User: What surface does my nanobody cover on its target, a bacterial tail assembly chaperone?

Target: MDLNELVVTDAELNVVDSGAWVAPDNAGDLELFVCGMGSKEVRKAAQAKQAAMRAKNRGKELTDEQNHKNGEELLYEVVLKDWRGLKQDGKDVPYSKEKAKELITSRNFKRFSELVFECASKIDGDAKAFVEAATKN

Starting nanobody: DVQLVESGGGLVQAGGSLRLSCAASGFTFSDYRMYWGRQAPGKGREWVSGIRYWDGSAYYADSVKGRFTISRDNAKNTLYLQMNNLKPEDTALYYCARTSSGGGFSFYWGQGTQVTVSS

Predicted complex (target, then binder):
Amino acid sequence: MDLNELVVTDAELNVVDSGAWVAPDNAGDLELFVCGMGSKEVRKAAQAKQAAMRAKNRGKELTDEQNHKNGEELLYEVVLKDWRGLKQDGKDVPYSKEKAKELITSRNFKRFSELVFECASKIDGDAKAFVEAATKN
Amino acid sequence: DVQLVESGGGLVQAGGSLRLSCAASGFTFSDYRMYWGRQAPGKGREWVSGIRYWDGSAYYADSVKGRFTISRDNAKNTLYLQMNNLKPEDTALYYCARTSSGGGFSFYWGQGTQVTVSS
Repeated sequence: MDLNELVVTDAELNVVDSGAWVAPDNAGDLELFVCGMGSKEVRKAAQAKQAAMRAKNRGKELTDEQNHKNGEELLYEVVLKDWRGLKQDGKDVPYSKEKAKELITSRNFKRFSELVFECASKIDGDAKAFVEAATKN
Repeated sequence: DVQLVESGGGLVQAGGSLRLSCAASGFTFSDYRMYWGRQAPGKGREWVSGIRYWDGSAYYADSVKGRFTISRDNAKNTLYLQMNNLKPEDTALYYCARTSSGGGFSFYWGQGTQVTVSS
């Protein structure tokens, strides 16, 4: 046996960072290719967006609207990388980053962004994707 | 104001069961996806389970799948977590959560309810 046949790549060891195809529950044939919410890429992007928005706010806390915008941007820019089995009026809708932005930022398709988040959360096997930026009641 | 108040925690022997409740107020409960999360001592928060508002579909972290059941009662504005076959590693502060109006990365959560599983 050659030792090279036993190698597991860094990408295979860390599917959270590299991504995987995930089927959201009760969504027919739809599958999304997403990285995990705890991925290095998501964490870095989230930190950068928070820092940029706080600088714009002169150090004050982000508003709910700013947090919403950052969340949507993280989903279409970083988390969601591909899909298959998405249809509209019976026809396939191919993946593109522009289409992903359209769907995720549209209030008419707000359930789509929630499915993206759900699929990314499933990849995080120890639930590290739970982002702490919440306000207390 | 959004309020989430967890209850039902306690001390239980390994293999036992608990049912957690989360009373919600200050928002239209039936319009929001709800979550359970937990935080063990010295560790970060982790999600446990979520439930959709439009079709009631539930999903779970691998570590609790098959043992925990999330449910909701929109008439009572209450979220539930049935926890069966509890293990010492389930020991944590459990809290319910709702996303902010900002979609997915910001959460409102309550003070939590402590679950302690003895061996």

Model: It covers a mostly helical surface, including the target's hydrophobic Leu75, Phe117 and Phe130 and acidic Glu114 and Glu118, along with nearby loops. Numbering runs sequentially along each chain, not by an antibody scheme. All structures and binding outcomes here are computed predictions, not measurements.

User: In the binder, CDR2 Tyr53 rests on target Lys110, and CDR3 Phe105 sits among target Met37, Val42, Leu74 and Leu75. Would ordering Y53G with F105Y give me a better binder?

Model: No, a predicted worse one, so the starting design remains the baseline, our best so far. No reliable pose emerges. Removing one ring or pushing a hydroxyl into a greasy patch could be responsible; this step cannot separate them.

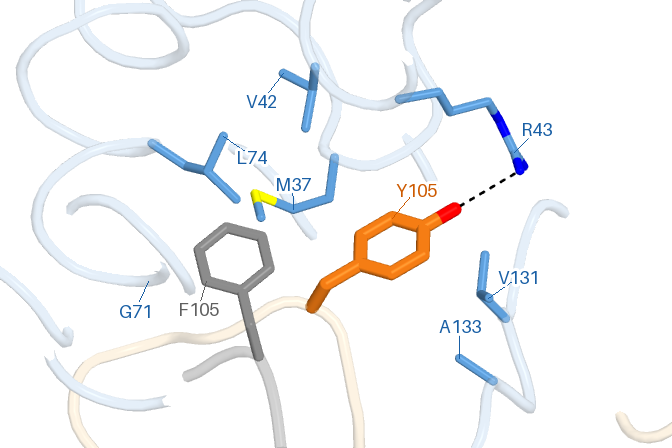
F105Y near target Met37, Val42 and Leu74, with the old side chain gray, the new one orange and target residues blue. Throughout, dashed lines are the polar contacts of just the one model drawn; the discussion ignores those that don't recur across predictions.

User: CDR1 Arg33 forms salt bridges with target Glu114 and Glu118. Would R33W compromise the binder's hold?

Model: Yes, it is predicted to. The binder's placement becomes uncertain, plausibly because neutral tryptophan cannot balance those acids.

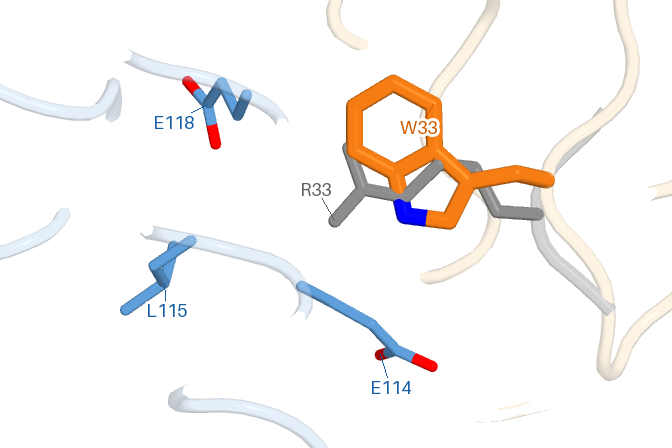
R33W beside target Glu114, Leu115 and Glu118.

User: CDR2 Trp54 lies against target Arg111, Glu114 and Leu115. Should I expect W54D to leave binding intact or change it?

Model: Expect a change for the worse, with no dependable pose. Aspartate probably sacrifices broad packing while bringing negative charge near target Glu114.

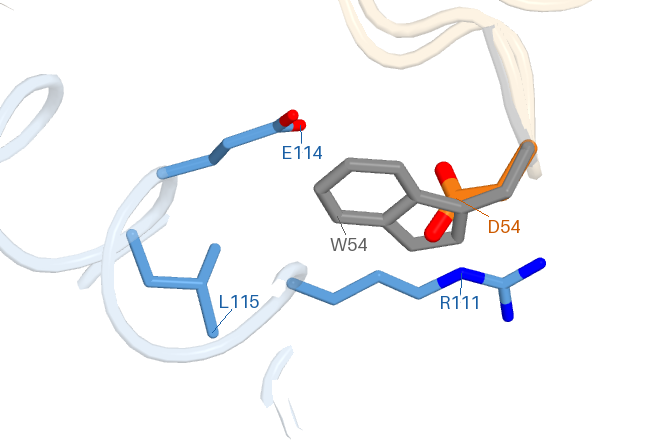
W54D laid onto the earlier pose, with target Arg111, Glu114 and Leu115.

User: The backbone of CDR3 Ser101 hydrogen-bonds to target His68. Suppose S101D were introduced: what would happen?

Model: Little change in predicted binding, so serine stays. Aspartate keeps the same bond, presumably because it needs no particular side chain.

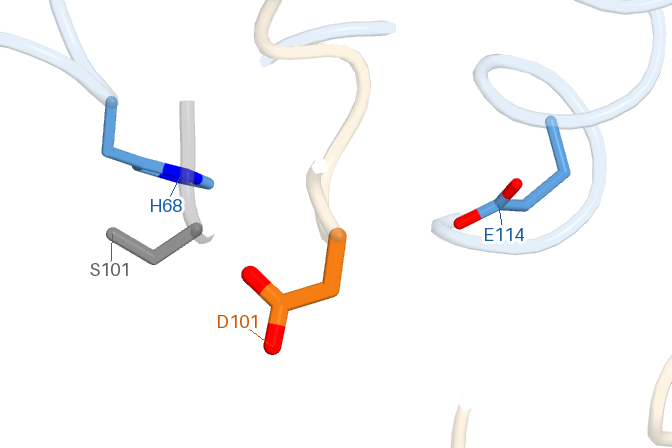
S101D near target His68 and Glu114, with the old binder laid onto the new pose.

User: CDR3 Thr99 has no consistent target contact. Before I order T99L, does it hurt binding?

Model: No, it is predicted to help, and it joins the baseline. Leucine reaches target Phe117. That hydrophobic contact apparently outweighs the loss of hydrogen bonds from binder Arg33 to the target's Glu114 backbone and from binder Tyr108 to target Asp64.

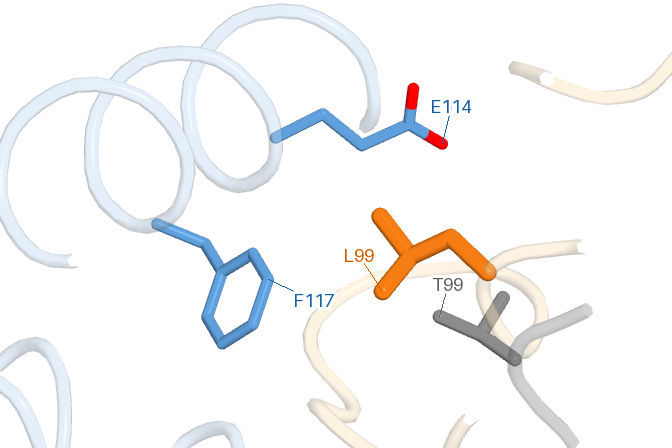
T99L beside target Glu114 and Phe117.

User: Neighbouring Ser100 also lacks a steady partner on the target. Would S100N give me a better binder?

Model: Yes, a better one in the predictions, so it is carried forward. Asparagine makes no lasting target contact either, while binder Phe107 leaves target Ala133 and binder Trp109 loses its backbone hydrogen bond to target Asn137. The contacts don't explain this gain.

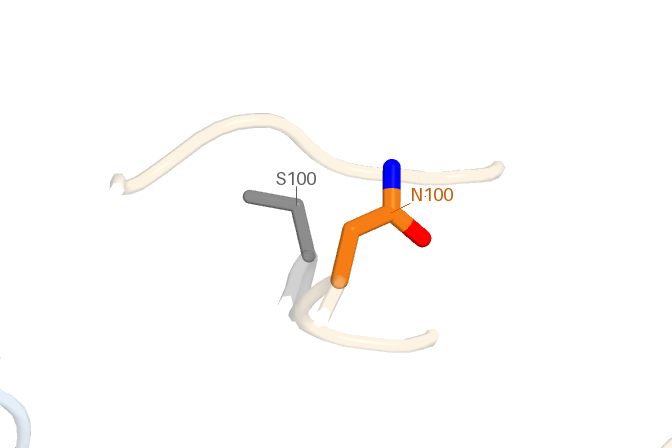
S100N, with no target residue close enough to draw.

User: Binder Leu99 now leans on target Glu114 and Phe117. Would L99R compromise the hold?

Model: Yes, predicted binding falls sharply, and no trustworthy pose remains. Despite the nearby glutamate, this site seems to suit a compact hydrophobic group better than a long, charged one.

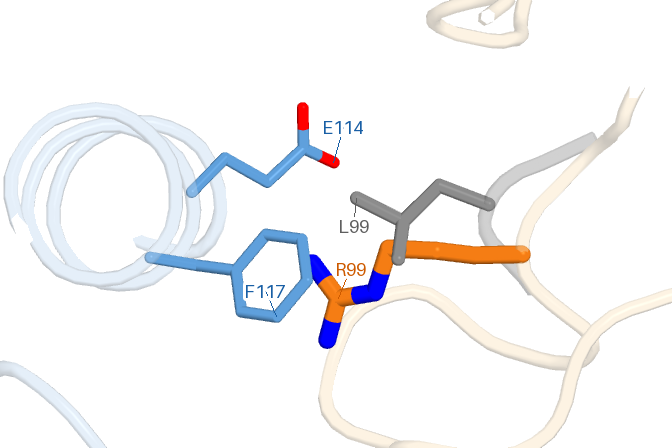
L99R laid onto the earlier pose, with target Glu114 and Phe117.

User: Binder Phe105 now nestles against target Gly71, Leu75 and Phe117. Would F105H leave binding intact or change it?

Model: Expect a large change for the worse, without a convincing pose. Smaller, more polar histidine probably suits this hydrophobic patch poorly. The earlier tyrosine result fits a dislike of polarity, though another substitution accompanied it.

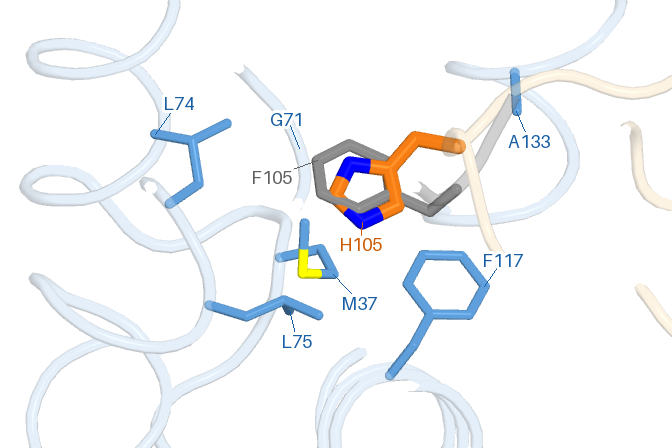
F105H among target Gly71, Leu74, Leu75 and Phe117.

User: CDR3 Gly102 only grazes target His68. What would happen with G102N?

Model: Predicted binding hardly moves, so the baseline stands. Asparagine brushes target Asp64 and His68, perhaps too lightly to matter. Binder Ser101 gains packing and a hydrogen bond with target Glu114, without evident benefit.

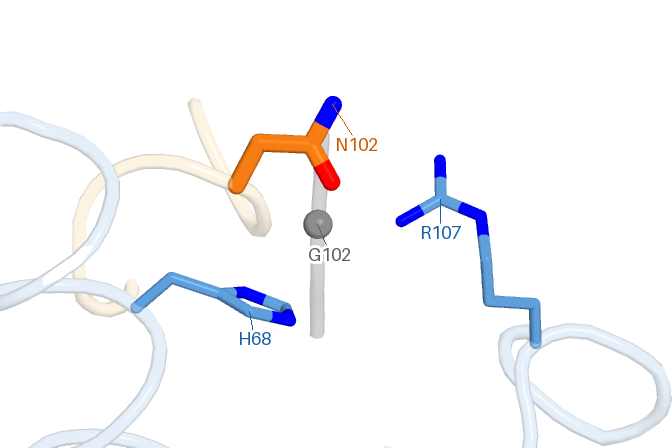
G102N near target His68 and Arg107.

User: Binder Tyr53 now lies against target Glu114 and hydrogen-bonds to it. Before Y53L goes on my order sheet, does it hurt?

Model: Yes, predicted binding suffers badly. Leucine makes only a backbone hydrogen bond to that glutamate, and the binder shifts. New contacts form with target Asp25 and Val42, but binder Arg33 loses its salt bridge to target Glu118. Tyrosine may help seat the binder, which would also fit the earlier step containing Y53G.

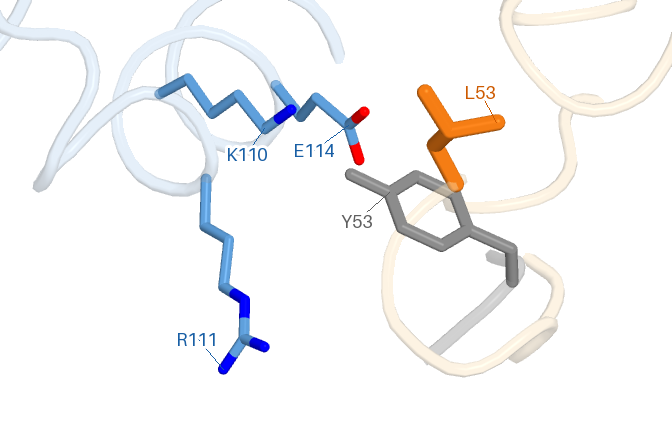
Y53L beside target Lys110, Arg111 and Glu114.

User: CDR3 Gly102 and Gly103 skim target His68 and Glu72, respectively. Would G102D with G103A make a better binder?

Model: Yes, predicted binding improves, and both enter the baseline. Asp102 makes a backbone hydrogen bond to target His68, while Ala103 lightly meets target Asp64, Asn67 and His68. Binder Ser101 engages target Glu114, and binder Phe107 settles against target Phe130. Replacing flexible glycines may steady the loop, but neither substitution can be credited alone.

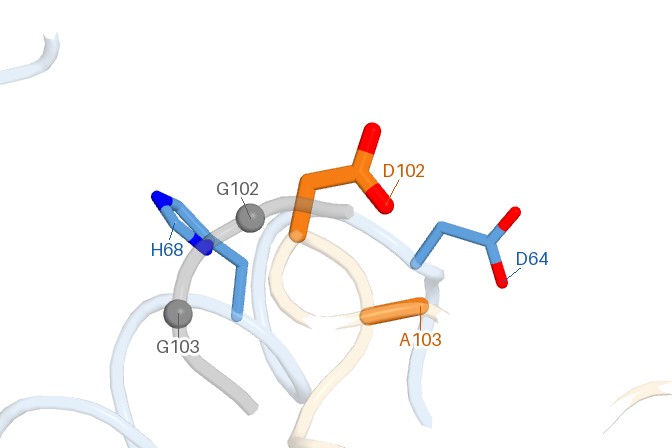
G102D and G103A near target Asp64 and His68, with the old binder laid onto the new pose.

User: CDR3 Phe107 contacts target Phe117 and Phe130 and pairs backbones with target Ala134. Would F107L loosen the hold?

Model: Unlikely; the modelled hold stays about the same, and phenylalanine is retained. Leucine keeps the backbone bond but loses the ring's contacts. New packing, including binder Tyr35 on target Phe117, may compensate.

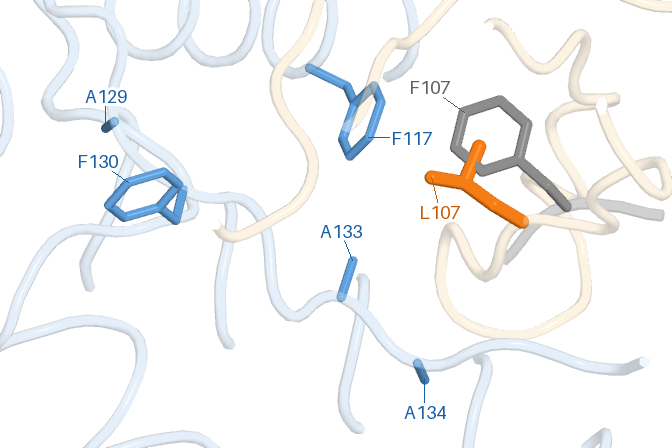
F107L beside target Phe117, Phe130 and Ala134.

User: Binder Arg33 still bridges target Glu114 and Glu118. Should I expect R33S to preserve binding or change it?

Model: Expect it to become much worse. Serine hydrogen-bonds to target Glu114, but the salt bridges vanish, and binder Ser101 and Phe105 lose contact with that glutamate. Together with R33W, this suggests that arginine's charge matters.

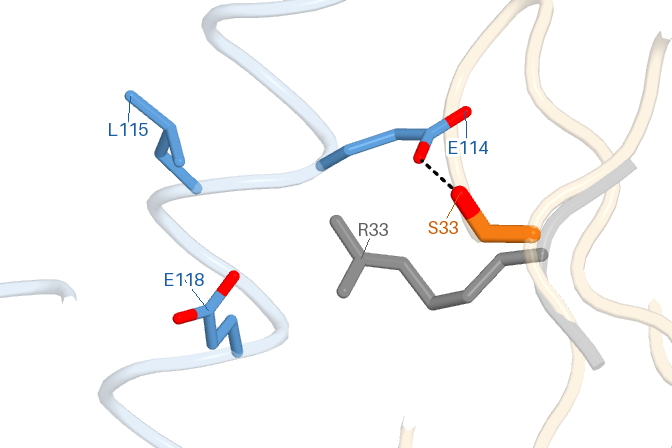
R33S beside target Glu114, Leu115 and Glu118.

User: Binder Ala103 just reaches target Asp64, Asn67 and His68. Suppose I introduce A103I?

Model: Computed binding changes little, so alanine stays. Isoleucine presses against target Asp64, but binder Phe107 leaves target Phe130. Binder Asp62 and Lys65 also approach like charges, target Asp126 and Lys122, so gains and losses may cancel.

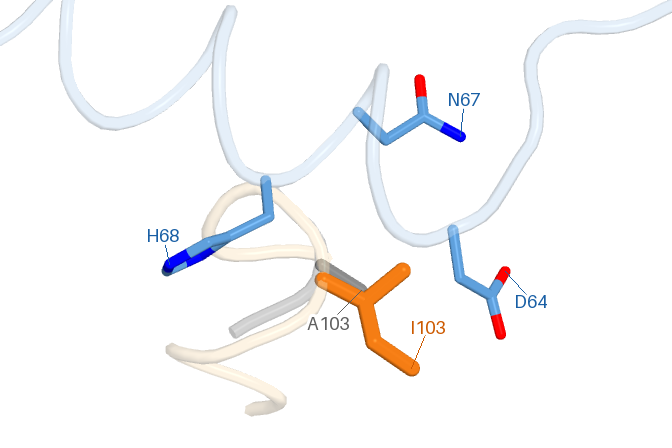
A103I near target Asp64, Asn67 and His68.

User: Ala97, at the base of CDR3, has no persistent target contact. Before I order A97V, does it hurt?

Model: No, it is predicted to be essentially neutral, and is not kept. Valine reaches target Phe130, a gain possibly offset by binder Trp109 parting from target Thr135.

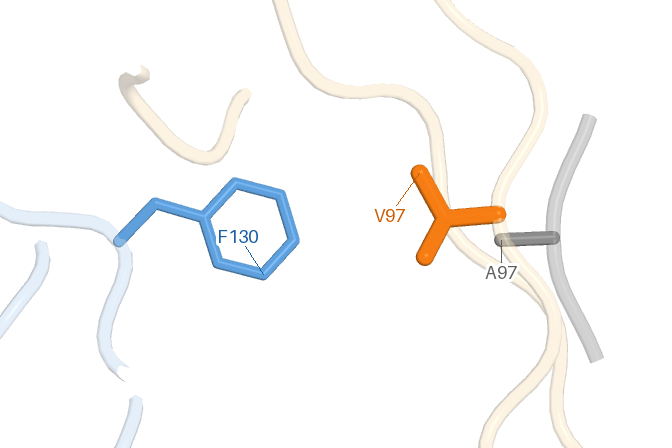
A97V beside target Phe130.

User: CDR2 Tyr59 rests on target Glu118. Would Y59R give me a better binder?

Model: No, a predicted equivalent, leaving the baseline unchanged. Arginine keeps that contact and forms a salt bridge with target Asp126, but also lies against target Lys122, where repulsion may erase the benefit.

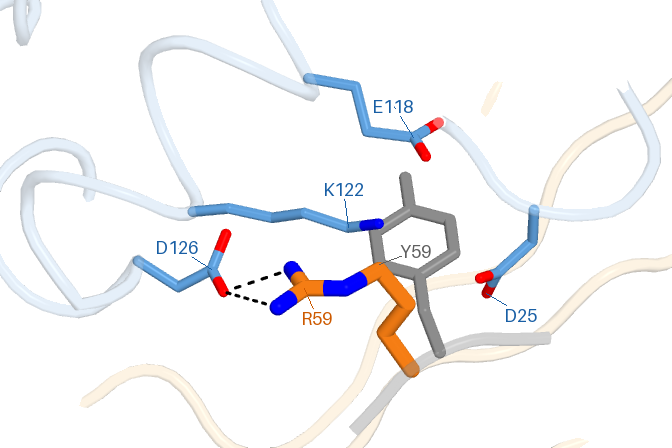
Y59R among target Asp25, Glu118, Lys122 and Asp126.

User: Which design comes out best, and what does this target want?

Model: The best carries T99L, S100N, G102D and G103A. It is predicted to bind far better than the start, with moderate confidence in its interface.

Its sequence: DVQLVESGGGLVQAGGSLRLSCAASGFTFSDYRMYWGRQAPGKGREWVSGIRYWDGSAYYADSVKGRFTISRDNAKNTLYLQMNNLKPEDTALYYCARLNSDAGFSFYWGQGTQVTVSS

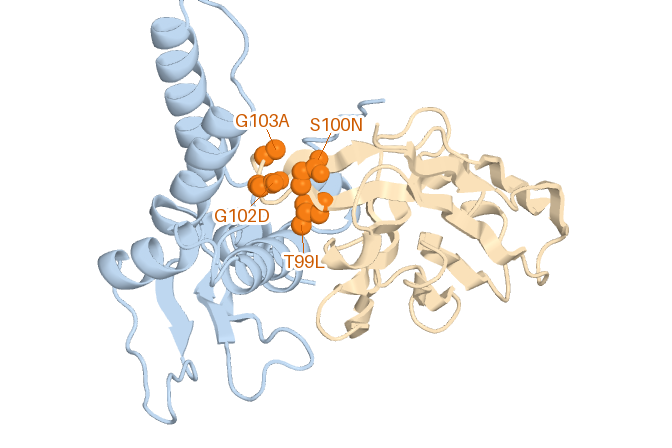
The whole final complex, with the target pale blue, the binder pale orange and side chains changed from the start as orange spheres.

The predictions favor a positive Arg33 on the binder, facing target Glu114 and Glu118, with aromatic Tyr53 and Trp54 against the same helix. They also favor hydrophobic Leu99 and Phe105 in CDR3, covering target Phe117. Binder Asn100 and the Asp102–Ala103 pair are preferred for less certain reasons.

Binder positions 59, 97, 101, 102, 103 and 107 each tolerate the single substitution tried, though extra contacts there need not improve predicted binding. The predictions argue against removing the binder's charge at 33, giving up its rings at 53 or 54, or placing charged or polar side chains at 99 or 105.